Mutations in a minibinder designed against UPF0250 protein KDI19_15805

The target is UPF0250 protein KDI19_15805 from Gammaproteobacteria.

Target sequence: MTTTPRIEFPCDYPVKVIAEAEEGLLHEVVSIAQRHDPTLVMTRVTERMSRNGAYNAITIQLWATGEGQLQRLFEELKECQAVRMVL

Starting binder sequence: NEIDEKIAILYYYRDLARKKGNYRLFSIIDAALRAIERALEDGGSDDTIDFVEFALDTAIEVYEIVMRREEQ

The predicted pose of the binder on its target:
């Protein structure tokens, strides 16, 4: 086993979205994530403001089932106008 | 300074992720570093520094969470 394991699926994966702080963004991000993880509920979603409040980080504890799922989720999140970074 | 130190940590983490074969994490951190460096090129406005500090802390946290899981 010289191959380096990446993520072993399924697992909890903390998807982090950094975006400009604006109204409605949380609902948009959560709605996108729910299409890729139907088990996602709001108790698995947290928010944190940047020091000066210009940015928001949304953390989604996603039930990740595959690399393709994560890739598609990241691509959709990056398409949101306010989203600056997906990690 | 603290920002420069965290940038150096992220470059190290990026390269370590690649060495360990976690190419997803390598790509995520590389893209984050590119965005951070681009923001810094545009100047040191309060909003830029706010973004850079936030993005650095967030990316470091992601690396540590992901790699801790892989060590189990």

All structures and binding outcomes described here are computational predictions, not measurements.

The first candidate carries A32I in helix 2 of the binder and greatly underperforms the starting design, the initial baseline, in silico. A32 rests against target M85. Isoleucine also reaches target L87, but binder A59 loses L87, and binder D50 loses its hydrogen bond to the backbone of target A54. The branched side chain probably crowds a close fit and shifts helix 3.

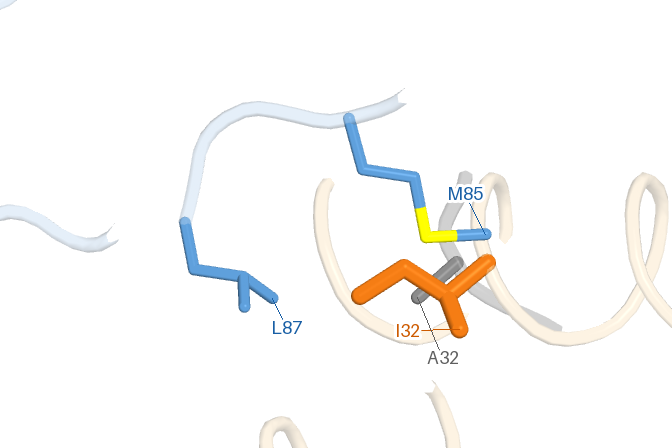
A32I beside target M85 and L87, with the old side chain in gray, the new one in orange and target residues in blue. Here and below, any dashes link polar atoms that lie close in one sampled model; the text follows the consensus of the predictions, so the two can differ.

A32R in helix 2, together with T58D, V62A and E70N in helix 3, is expected to reduce affinity sharply. No reliable binding mode emerges. The original residues touch target M85, K16, I18, L87 and R6. Placing charges at positions 32 and 58, beside nonpolar side chains, is plausibly costly, although no single mutation can be blamed.

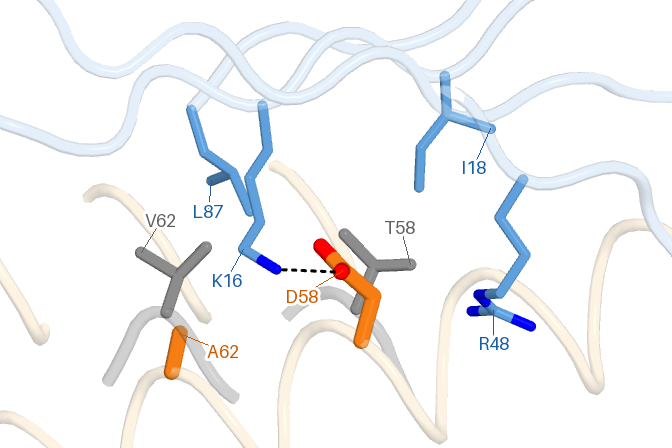
T58D and V62A with target K16, I18, R48 and L87.

With F54Y and E61Q, both in helix 3, the binder falls far below the baseline in silico. F54 lies across target I18, R48 to S50 and Y55 to A57, whereas tyrosine retains only I18 and A57. Binder D50 loses its hold on target S50 and N52, while binder D47 picks up N52 and A54. Position 61 gives up only marginal contacts, so the likelier cause is a hydroxyl that fits poorly where the phenyl ring sat.

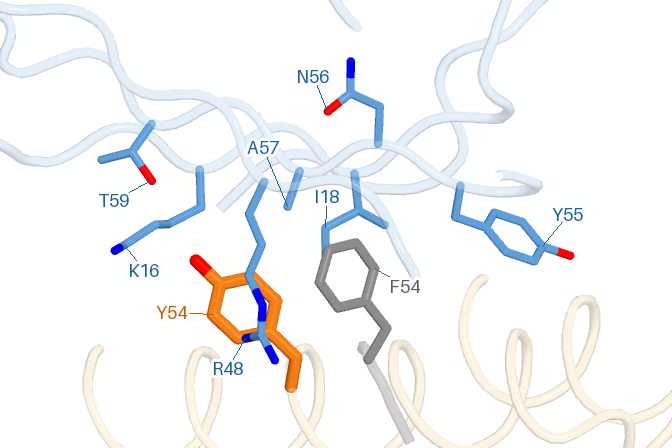
F54Y among target residues including I18, R48, Y55 and A57.

The next candidate pairs K20T in helix 1 with D47V in helix 3 and is expected to reduce affinity. The backbone hydrogen bond from position 20 to target T4 disappears, leaving threonine only grazing T4 and P5. Valine meets target Y55 more fully than aspartate does. That gain may not cover the lost bond, but the two effects are not separated.

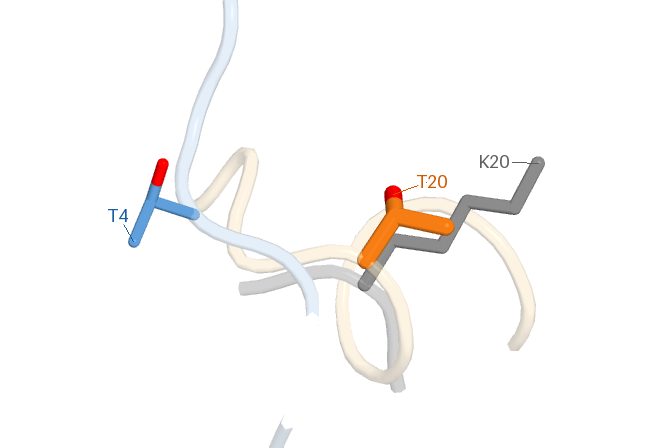
K20T near target T4.

F51N, alone in helix 3, underperforms by a wide margin in silico. F51 nestles among target I18, Y55, R84 and M85, and with asparagine the complex cannot be modelled with confidence. A small polar amide presumably cannot replace the broad nonpolar face of the ring.

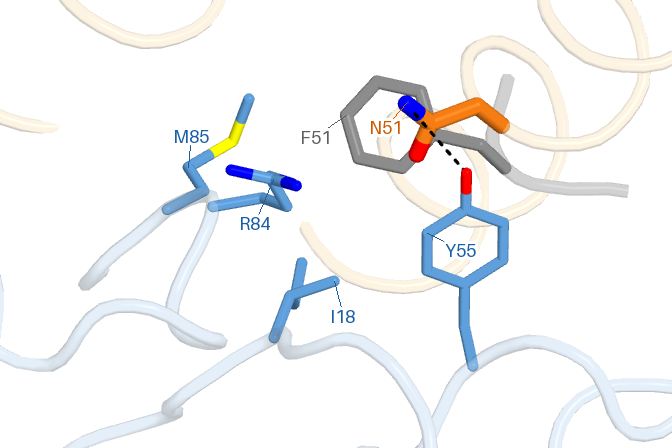
F51N with target I18, Y55, R84 and M85.

For A32E, the prediction is a large reduction in affinity. Glutamate contacts target L87 instead of M85. Binder R24 and I28 lose target L70 and L87, respectively, and binder D50 loses its bond to target A54, although binder D47 gains one to target Y55. Since both nonpolar and charged replacements are costly, size appears to matter at position 32.

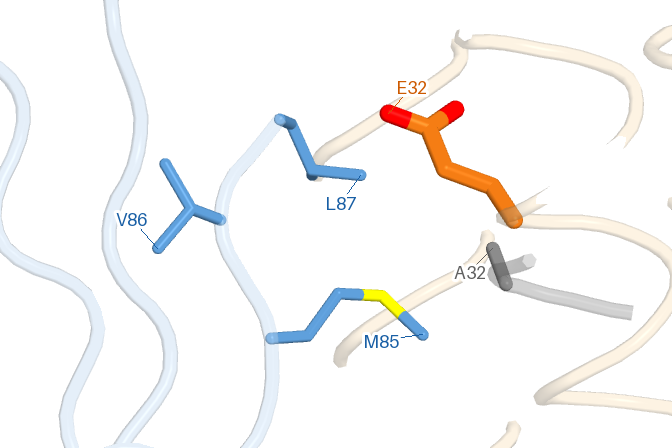
A32E beside target M85, V86 and L87.

I28L in helix 2 performs about as well as the baseline in silico and is not adopted. Leucine touches target F74 and L87 just as isoleucine does, though binder A59 slips away from L87. This hydrophobic patch seems to accept either shape.

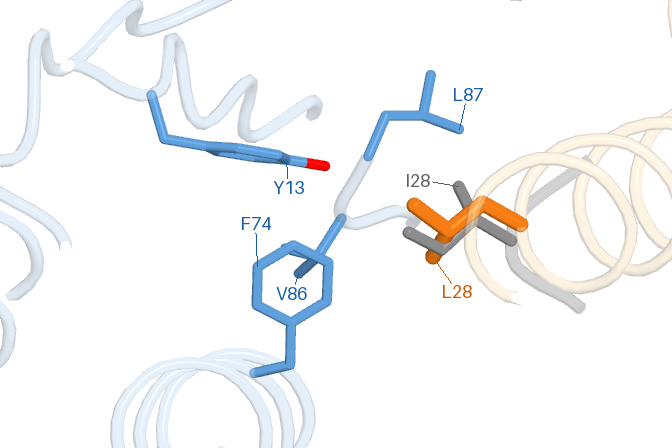
I28L with target Y13, F74, V86 and L87.

D47R is expected to enhance affinity and becomes the new baseline. Aspartate only brushes target A54 and Y55. Arginine lies along both, hydrogen-bonds to Y55 and forms a salt bridge with target E20. Its longer reach may help, as may removing a negative charge from the vicinity of E20.

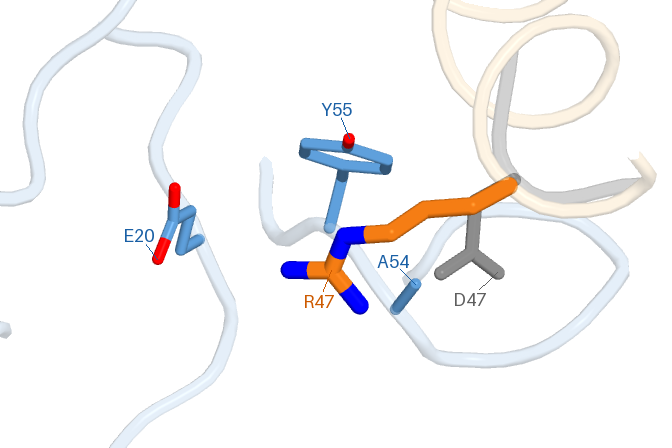
D47R with target E20, A54 and Y55.

A candidate with R24F and I29L, both in helix 2, outperforms the baseline in silico, and both mutations are carried forward. R24 forms a salt bridge with target E67 and touches L70. Phenylalanine gives up the ion pair but settles among target I7, Y13, E67, L70 and F74, while binder E61 gains contact with target K16. Neither residue at position 29 consistently meets the target, so nonpolar burial of F24 is the likelier source of the gain, though it is not tested alone.

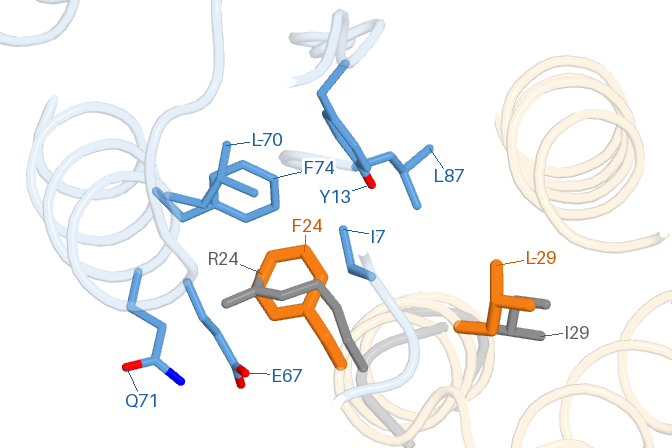
R24F and I29L, with target residues including I7, Y13, E67, L70 and F74.

Combining D50A, F51H, E53Q and E61R in helix 3 is expected to reduce affinity severely. The model finds no dependable arrangement of the complex. In the baseline, D50 hydrogen-bonds to target S50 and the backbone of R51, N52 and A54. E53 pairs with target R51, and E61 with target K16 and R48. The mutations remove these acidic groups and make the ring at position 51 more polar, so several causes are possible.

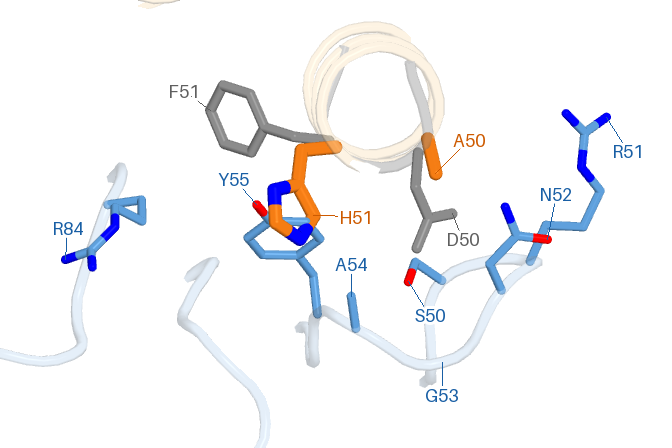
D50A and F51H, overlaid on the earlier design's pose, with target S50 to Y55 and R84.

The candidate bearing G21P in the loop after helix 1, F24Q in helix 2, and T58A and E71Y in helix 3 underperforms in silico. Glutamine keeps target I7 and E67 but loses Y13, L70 and F74. Alanine keeps target K16 but loses I18, L87 and a hydrogen bond to R48, and the salt bridge from binder E61 to R48 also goes. Y71 has no lasting partner. New contacts from P21 to target P5 and from binder R69 to target C11 apparently do not offset the thinner hydrophobic packing.

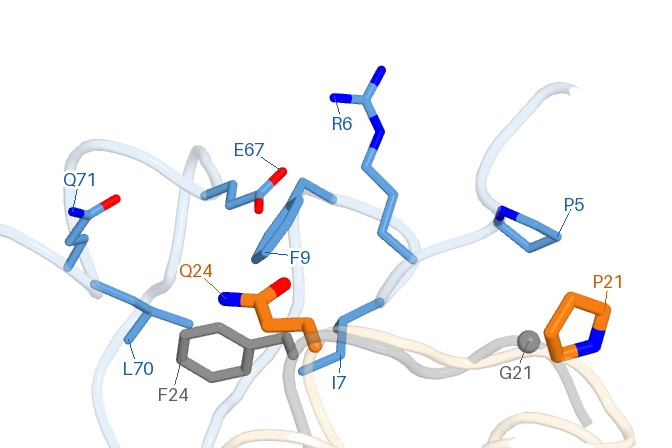
F24Q and G21P with target residues including P5, I7, E67 and L70.

G21E with A32I is expected to reduce affinity substantially. Glutamate loses the faint contact of glycine with target R6. I32 again adds target L87 to M85, and again binder A59 loses L87 and binder D50 its bond to target A54. Binder F24 also leaves target Y13, while binder L25 gains target I7. The repeated pattern suggests that crowding at position 32 is enough to explain the result.

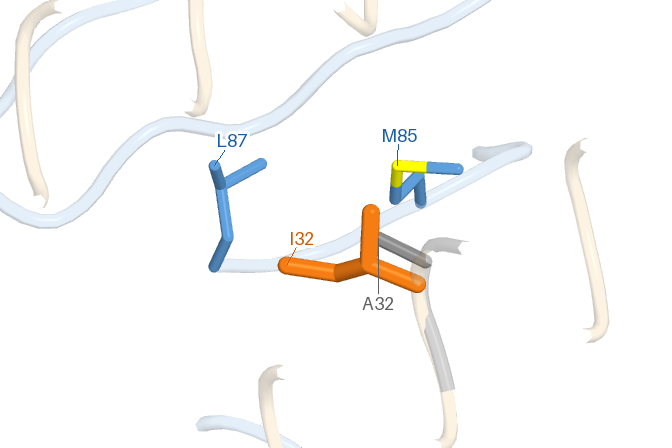
A32I with target M85 and L87.

E70A, near the end of helix 3, leaves predicted affinity essentially unchanged and is not kept. Glutamate only skims target R6 and I7, alanine engages neither, and binder E61 loses some packing with target K16. The acid evidently contributes little.

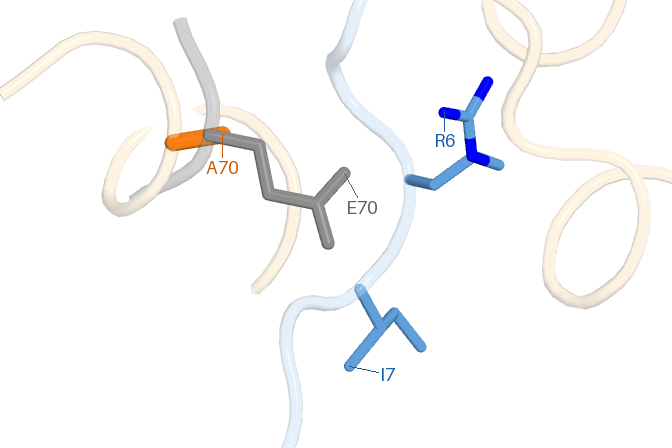
E70A near target R6 and I7.

With K20Y, G21D, R47W and V66D together, the binder underperforms heavily in silico. Tryptophan gives up the salt bridge to target E20 and the hydrogen bond to Y55, making only glancing contacts. D66, in helix 3, loses the contacts of valine with target Y13 and P14, as might be expected for a charge facing nonpolar rings. Positions 20 and 21 offer little before or after, and binder V62 gains target L87. The loss probably stems from positions 47 and 66, in unknown proportion.

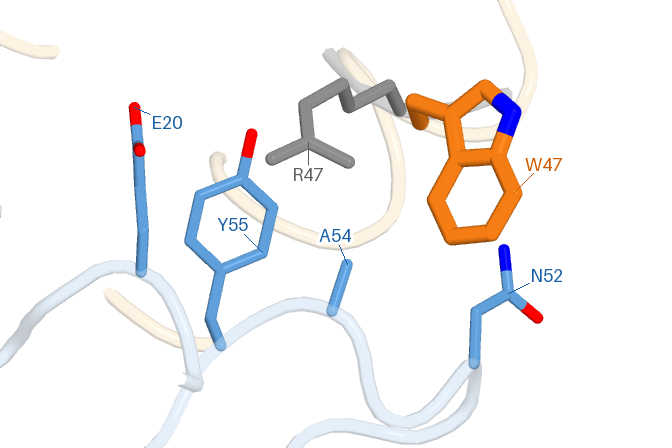
R47W with target E20, N52, A54 and Y55.

A32G with F54L roughly matches the baseline in silico, and neither is retained. Glycine makes less contact with target M85. Leucine keeps target R48, S50 and Y55 to A57 but not I18 or M49. Binder E61 loses its packing with target K16 and its salt bridge to R48, while binder V66 gains target I7. Unless the mutations compensate for each other, both sites seem to tolerate a smaller side chain more readily than a larger one.

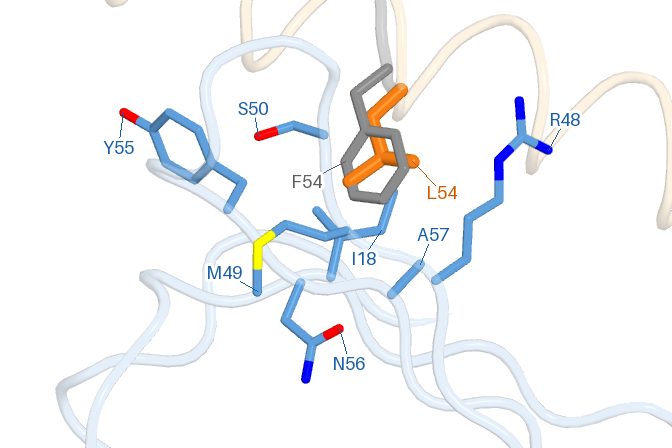
F54L among target I18, R48 to S50 and Y55 to A57.

N22M in the loop, A35I in helix 2, and R69I and E70A in helix 3 are together expected to enhance affinity, and all four enter the baseline. M22 contacts target P5 and I7, where asparagine touched R6 and I7. I35 firms up a marginal contact with target M85. I69 gives up a hydrogen bond to the backbone of target D12, but A70 now lies against target P5 and R6 and forms a backbone-to-backbone hydrogen bond with R6.

Elsewhere, binder K20, V62 and V66 gain target P5, L87 and I7, respectively, while binder F24 loses target I7 and Y13 and binder E61 loses target K16. The target's N-terminal segment appears to settle against a more hydrophobic binder surface. E70A was neutral alone, so any benefit from it seems to depend on the other mutations.

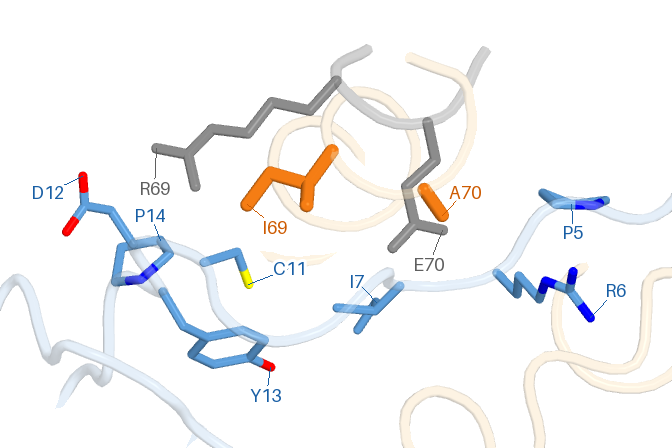
E70A and R69I with target P5 to I7 and C11 to P14.

R47M is expected to leave affinity about the same, and arginine stays. Methionine preserves the contacts with target A54 and Y55 without the hydrogen bond to Y55. In this baseline R47 already lacks its salt bridge to target E20. A long, flexible side chain therefore seems to matter more than a positive charge.

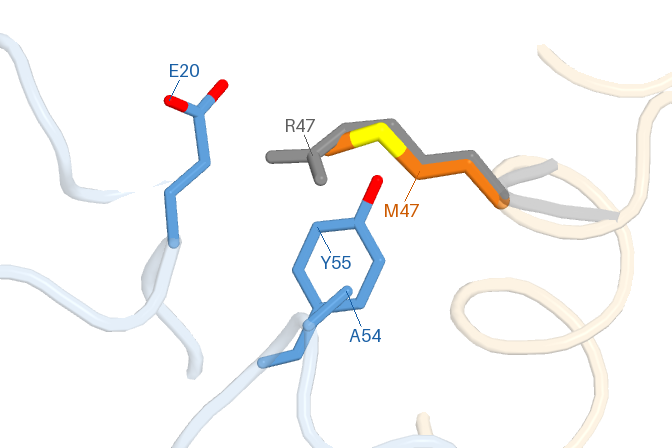
R47M with target E20, A54 and Y55.

E61Q performs on a par with the baseline in silico and is not taken forward. The salt bridge to target R48 gives way to a light touch on target K16. That ion pair appears dispensable, which supports F54Y as the main cause of the loss when the two were combined.

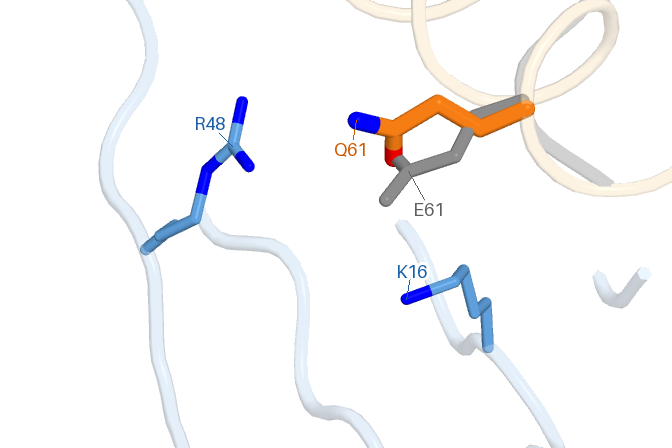
E61Q near target K16 and R48.

The best design overall carries N22M, R24F, I29L, A35I, D47R, R69I and E70A. It far outperforms the starting design in silico, and its interface is predicted with confidence.

Final binder sequence: NEIDEKIAILYYYRDLARKKGMYFLFSILDAALRIIERALEDGGSDRTIDFVEFALDTAIEVYEIVMRIAEQ

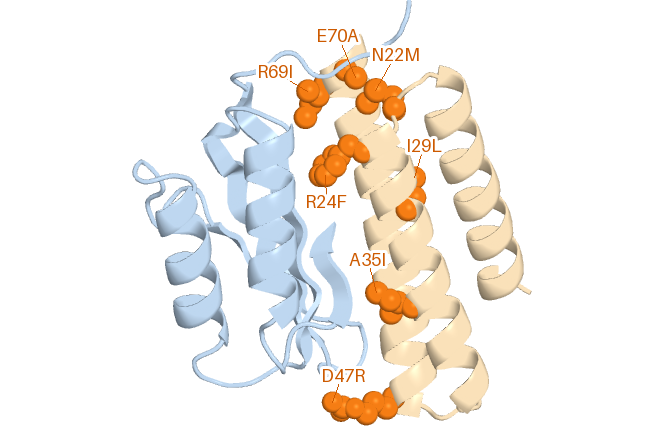
The final complex, with the target in pale blue, the binder in pale orange and side chains that differ from the start as orange spheres.

For this target, the predictions favor a hydrophobic core with polar contacts at its edge. On binder helix 3, they favor phenylalanine at position 51, against target I18, Y55 and R84, and phenylalanine or possibly leucine at 54. Position 47 suits a long arginine or methionine along target A54 and Y55. D50, which bonds to the target's S50 to A54 turn, and T58, V62 and V66 appear worth keeping, although they were changed only in combinations.

On helix 2, the predictions favor phenylalanine at 24, against target L70 and F74, isoleucine or leucine at 28, and a very small residue at 32 beside target M85. As a group, nonpolar residues at 22, 35, 69 and 70 also help, adding contact with target M85 and the P5 to I7 segment. The changes to avoid are bulk or charge at 32, a polar residue at 51, and probably tyrosine at 54 or aspartate at 58 and 66. The salt bridges from positions 24, 47 and 61 appear less important than a close nonpolar fit.